The binder covered a surface of a polyketide synthase dehydratase domain-containing protein from Lentisphaerota made up of an exposed strand edge, an adjoining helical patch and the loops around them.

Target sequence: MKMNECVSIIGEELRSRIAGLRQTGEGEYSCTMDFDPAFRGFEGHFEGNPIVPGVCLIETARVAAETILGKSLETLIVTNCRFRRPVMASEQAAVKIRLQKLEETRWKVKADIRVGNDICAQLQLKAAEL

Starting minibinder, 83 residues: SIKELIEKIKEVASEFNSIDELLIGFKDYIDLFMYTKDKDGKIVPDKSKDGDMRLNMEKDENKKVKITIKYGDEVYEFEVTLN

Co-folded model of the target and the binder:
């Protein structure tokens, strides 16, 4: 399987799991993500102990931004992406997104991903509209 | 090890066309170094690194990606070229 197909598959798996997307302030949005055991990101990750891959949390930020904007995006910069704990299979993640338009086709995306009160990932992206 | 992860990224980076492809390409490797198992077999952050891993990636117009990995007190900086 080619890698662009893998990115598309994971992207669609994440997009289909976005729930409760709403605007919470100027440029601020929230949603939830339920990582049920059928999430394909768990494939090979890891036998008997499925956790959401850290890179899938980065991709969650991009896909959430795409959903909010109604546009396809390519990640150009990942800034200070910090992983604090894994999101386990069947946990519900709370996702907070802050969007800022930088240029005609460029966006800054700040993401905060938590399970309950636990910070799982915090990151910033710069992305270009495709 | 982190150094083994870096060597794998360098070996395969030219097969990928974007940061998103590169990220998915090493999906299974990055988590192997961020977490450990406690007494009960549960996956938890690696306490010896304060559960603190940070990733920076920046793609330029020449398909070069500068990558910084900070893992506890260790800092790794390297560059790869995409397809």
């Amino acid at each position: 399987m080619k890698m662009n197909e893998c990115v598309s598959i994971i992207g669609e798996e994440l997009r289909s799991r976005i729930a409760g997307l709403r605007q919470t302030g100027e440029g601020e949005y929230s949603c939830t993500m339920d990582f049920d055991p059928a999430f394909r990101g768990f494939e090979g990750h890891f036998e008997g102990n499925p956790i959401v891959p850290g890179v899938c949390l980065i991709e969650t930020a991009r896909v959430a931004a795409e959903t909010i904007l109604g546009k396809s995006l390519e990640t150009l910069i990942v800034t200070n992406c910090r992983f604090r704990r894994p999101v386990m299979a069947s946990e519900q993640a709370a996702v907070k997104i802050r969007l800022q338009k930088l240029e005609e086709t460029r966006w800054k995306v700040k993401a905060d991903i938590r399970v309950g009160n636990d910070i799982c990932a915090q990151l910033q992206l710069k992305a270009a509209e495709l | 090890s982190i150094k083994e992860l870096i060597e794998k990224i360098k070996e395969v980076a030219s097969e990928f066309n974007s940061i998103d492809e590169l990220l998915i390409g090493f999906k299974d490797y990055i988590d192997l170094f961020m977490y450990t198992k406690d007494k009960d077999g549960k996956i938890v952050p690696d306490k010896s690194k304060d559960g603190d891993m940070r990733l920076n990636m920046e793609k330029d117009e020449n398909k070069k990606v500068k990558i910084t990995i900070k893992y506890g007190d260790e800092v790794y900086e390297f560059e790869v070229t995409l397809n």

The binder's second helix lay against the patch around target V55 and I58, while its third strand paired with the target backbone between L76 and F83. All structures and effects on binding described here came from computational prediction, not from experiments. Each mutant was built on and compared with the baseline, the best design up to that point.

## Mutant 1

E15K/D52Y was predicted to be very harmful. Binder D52 had formed a salt bridge with target R82, which the tyrosine only grazed, while position 15 made no stable target contact in either form. Losing the bridge may have contributed, but the two substitutions were not separated.

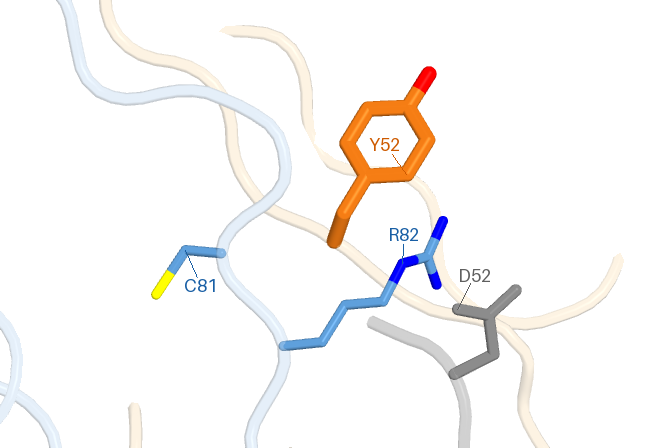
D52Y near target C81 and R82, with the old binder overlaid on the new pose (old side chain gray, new one orange, target residues blue). Throughout, dashed lines are the polar contacts of just the one model drawn; the text goes by what most predictions agree on, which may be fewer bonds.

## Mutant 2

L23W/K27R underperformed in silico. Tryptophan kept the leucine's contacts with target V55 and I58, reached V78 and hydrogen-bonded to E59, and arginine added a bond to the backbone of target G41. However, binder E21 lost contact with target M3 and N4, so the larger side chains may have shifted the helix.

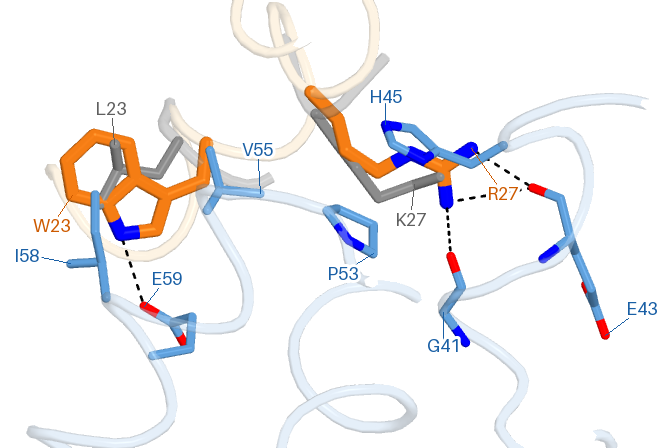
K27R and L23W among target G41, E43, H45, P53, V55, I58 and E59.

## Mutant 3

With D20N/G51E/D52W/L55W, predicted affinity was lower. Binder N20 still hydrogen-bonded to target T75 but, being uncharged, lacked the aspartate's salt bridge to target R62, a plausible cost. Binder E51 took over the bridge to target R82 from position 52, and binder W55 added a backbone bond to target N80.

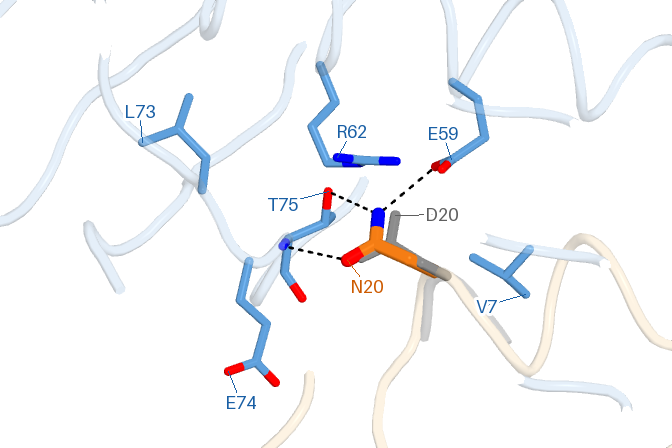
D20N beside target E59, R62 and T75.

## Mutant 4

G25S/D46N/R54E/M57L left predicted affinity about the same and was not retained. R54E replaced a like-charge pairing with a salt bridge to target R82, but gave up a hydrogen bond to target N80, perhaps an even trade. Binder S25 rested against target M3, binder L57 preserved the contacts with target V78, and binder N46 stayed off the interface.

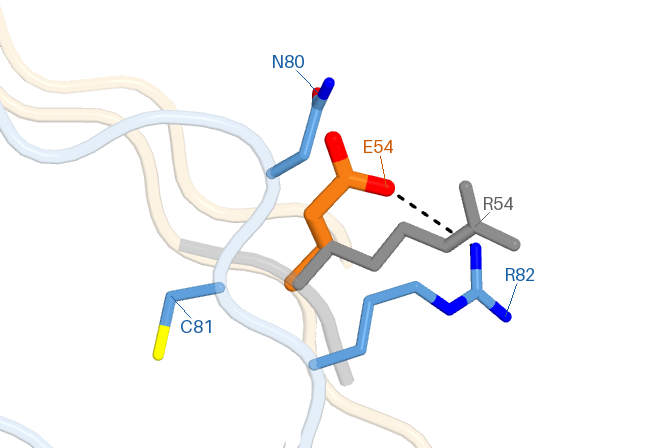
R54E alongside target N80, C81 and R82.

## Mutant 5

S14P/R54E was predicted to be harmless but no improvement, so the baseline stood. Binder P14 had no lasting contact with the target. The glutamate again bridged to target R82, and, as in the previous mutant, binder N56 lost its contact with target T79.

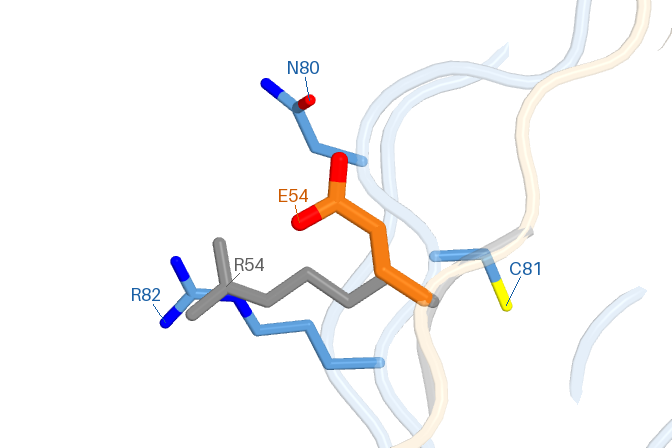
R54E facing target N80, C81 and R82.

## Mutant 6

I19S/M53N was computed to be roughly neutral and was set aside. Serine exchanged the isoleucine's packing against target T75 and L76 for a hydrogen bond to the T75 backbone. Binder position 53 lost its backbone bond to target F83, though binder Y35 gained contact with that ring, possibly compensating.

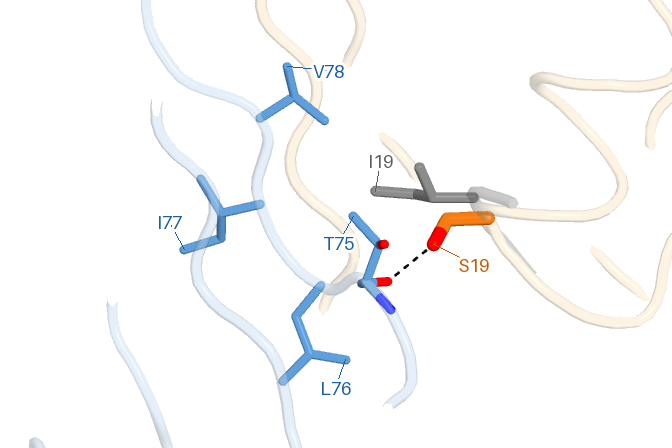
I19S next to target T75, L76, I77 and V78.

## Mutant 7

D20H/N56I was expected to reduce affinity sharply. Histidine still touched target E59 and R62, but made neither the salt bridge to R62 nor the hydrogen bonds to T75. Binder position 56 also lost its bond to the backbone of target N80, so either site could have caused the decline.

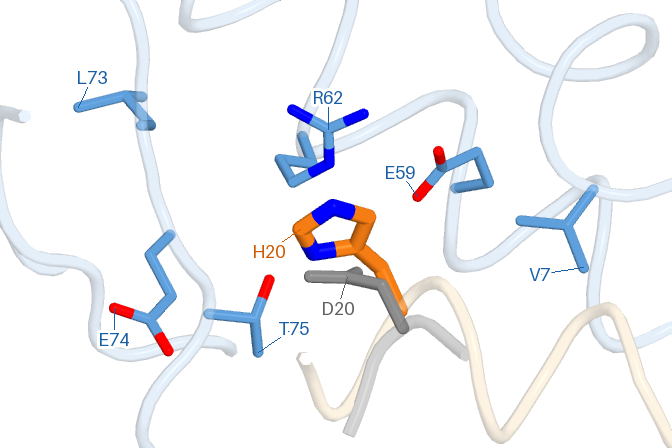
D20H with target E59, R62 and T75.

## Mutant 8

S18T/I43P outperformed the starting design in silico and became the baseline. Threonine lay against target E74 as serine had, while proline kept the contact with target N49 and also reached M88. Binder G41 gained a backbone hydrogen bond to target N49, and binder L55 met target F83. A closer fit to the target loops may explain the gain, though neither substitution was tested alone.

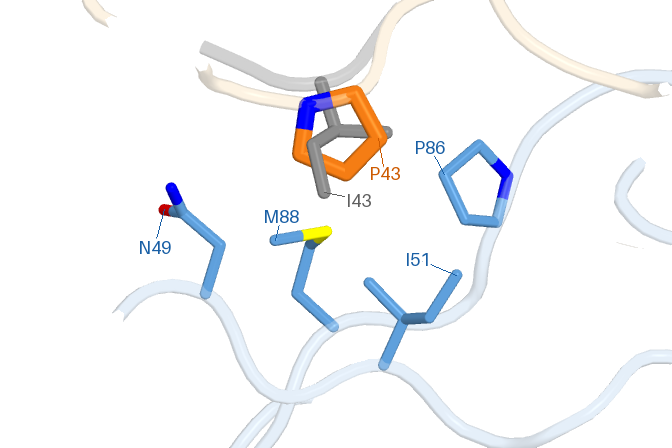
I43P among target N49, I51, P86 and M88.

## Mutant 9

D52Y/M53L/R54E/M57L was computed to be favorable, and all four substitutions were carried forward. Binder Y52 lay against target R82 and R84, binder E54 bridged to R82, and both leucines maintained the strand pairing. D52Y had been part of a much poorer design in mutant 1, and R54E part of neutral ones. Together they may have been complementary, with glutamate supplying the salt bridge that tyrosine removed.

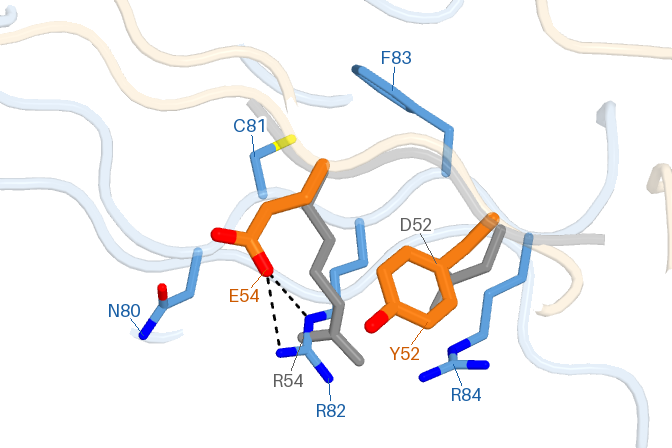
R54E and D52Y along target residues N80 to R84.

## Mutant 10

Predicted affinity for D20H/D28S was far lower than for the new baseline. Histidine again forfeited the polar bonds to target R62 and T75, and serine lost the hydrogen bond that binder D28 had made to target H45. The recurrence of a large decline with D20H pointed toward position 20, without isolating it.

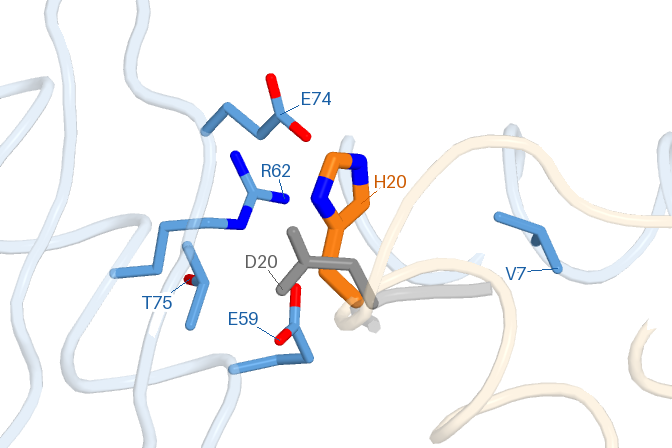
D20H near target V7, E59, R62, E74 and T75.

## Mutant 11

D20P/P43L/D50E/E54L was computed to be highly unfavorable. Proline touched target V7, E59 and T75 but offered neither a charge nor a hydrogen-bond donor, and E54L removed the salt bridge to target R82. New contacts from binder L43 to target F46 and N49, and from binder E50 to target R84, apparently could not offset these losses.

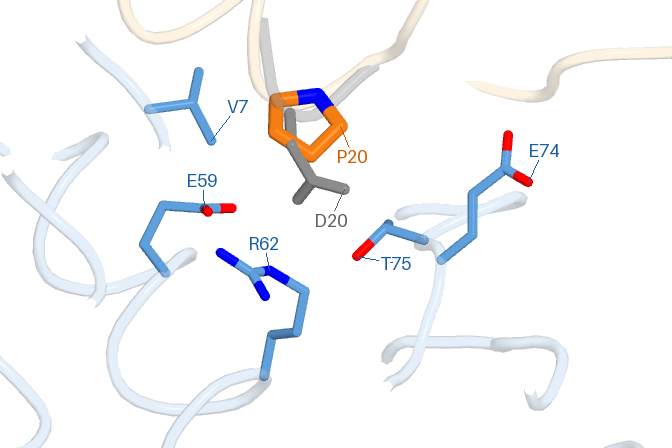
D20P beside target V7, E59, R62 and T75.

## Mutant 12

D20P/L23F/L32I/Y35P underperformed by a wide margin in silico. The polar bonds of binder D20 disappeared again, binder I32 no longer held target F46, and binder P35 lost nearly all of the tyrosine's contact with target I51, R85 and P86. Phenylalanine simply touched the same target residues as leucine, V55 and I58.

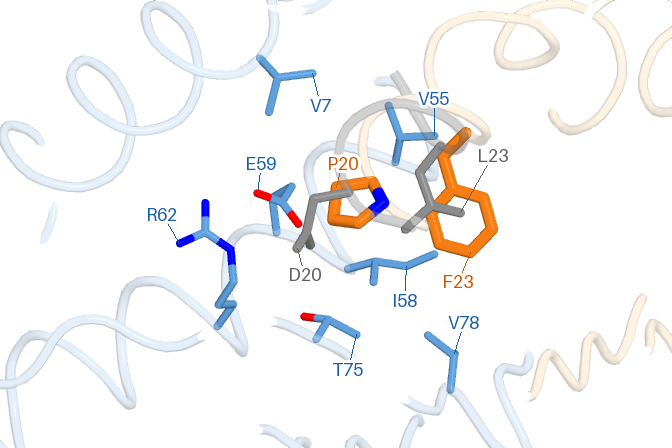
D20P and L23F with target V55, I58, E59, R62 and T75.

## Mutant 13

K27H/L55Y was expected to reduce affinity greatly. Histidine added contacts with target F42 and V55, and tyrosine reached target I58 while keeping its backbone bond to C81. Binder D31 and L32 lost contact with target F46, although binder Y35 and K37 picked it up. Crowding by the rings was possible, but the contacts did not clearly explain so large a drop.

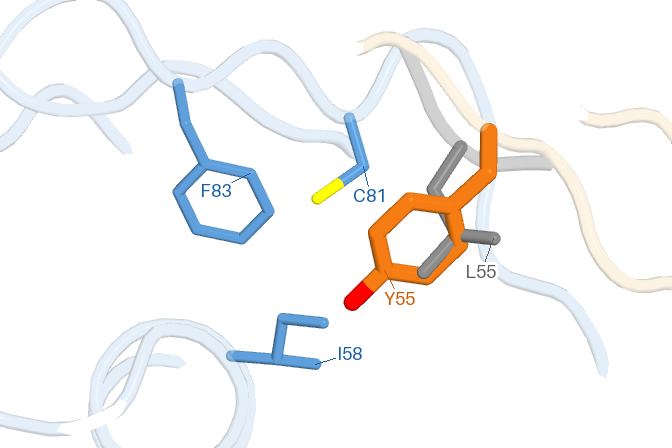
L55Y against target I58, C81 and F83.

## Mutant 14

E54R/K59L was predicted to be harmful. Arginine put a positive charge back beside target R82 in place of a salt bridge, and leucine gave up the lysine's bridge to target E74. The backbone bond to target L76 survived, suggesting that charge matching mattered in addition to strand pairing.

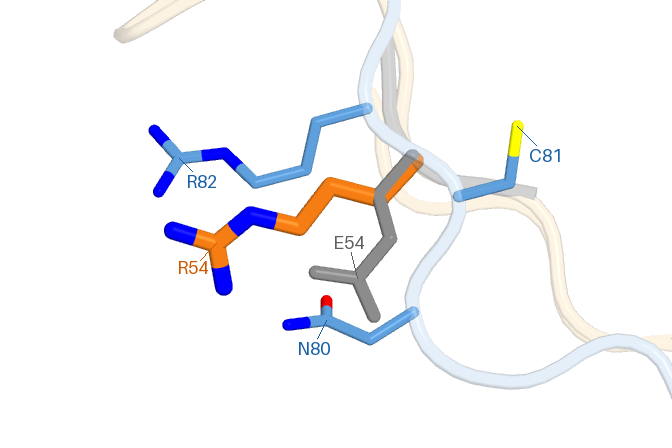
E54R opposite target N80, C81 and R82.

## Mutant 15

For V12T/T18S/I30F/E54R, predicted affinity fell. Binder F30 gained contact with target V55, binder S18 still touched target E74, and binder T12 remained outside the interface. As in mutant 14, the bridge to target R82 vanished and binder P45 parted from target R84, either of which may have contributed.

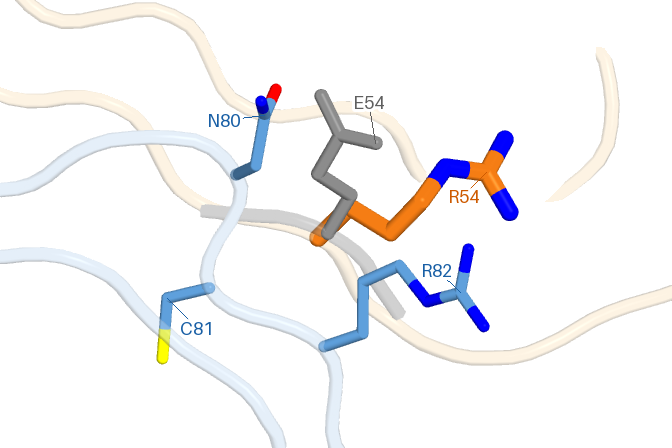
E54R beside target N80, C81 and R82.

## Mutant 16

E54Y/K59L was computed to be unfavorable. Tyrosine hydrogen-bonded to target N80 and lay against R82, but the salt bridges to target R82 and E74 were both gone. Because tyrosine is uncharged, this suggested that lost attraction, and not only repulsion, lay behind the result for mutant 14.

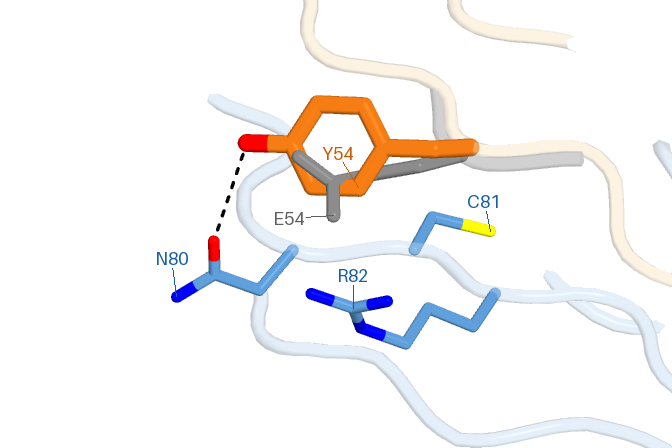
E54Y with target N80, C81 and R82.

## Final design and target preferences

The best design was mutant 9, which carried S18T/I43P/D52Y/M53L/R54E/M57L relative to the start. Its predicted affinity was higher than that of the starting design, and its interface was modelled with confidence.

Final sequence: SIKELIEKIKEVASEFNTIDELLIGFKDYIDLFMYTKDKDGKPVPDKSKDGYLELNLEKDENKKVKITIKYGDEVYEFEVTLN

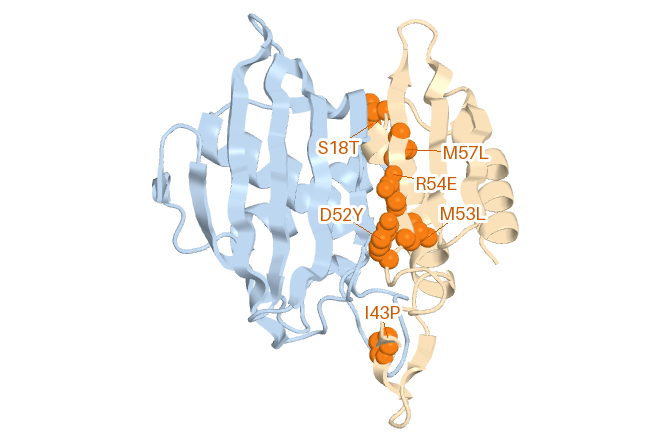
The final complex, with the target pale blue, the binder pale orange and side chains that differ from the start shown as orange spheres.

The predictions favored aspartate at binder position 20, where it both bridged to target R62 and hydrogen-bonded to target T75. Every mutant with asparagine, histidine or proline there fared worse, the latter two greatly so, although each carried other substitutions. Further along, the best design kept nonpolar L23, I24 and L32 against hydrophobic target residues, D28 and D31 for hydrogen bonds to target H45 and the G54 backbone, and aromatic Y35 against the target loops. Binder P43, acquired together with T18, covered target P86 and M88.

Along the target's strand edge, the predictions favored backbone pairing through binder positions 53, 55, 57 and 59, with leucine suiting the first three. They also favored complementary charges: binder K59 opposite target E74, and an acidic partner for target R82, supplied by binder E54 once position 52 was tyrosine. They disfavored designs that removed these salt bridges, as well as those with bulkier residues at binder positions 23, 27 or 55, even when the added bulk made new contacts.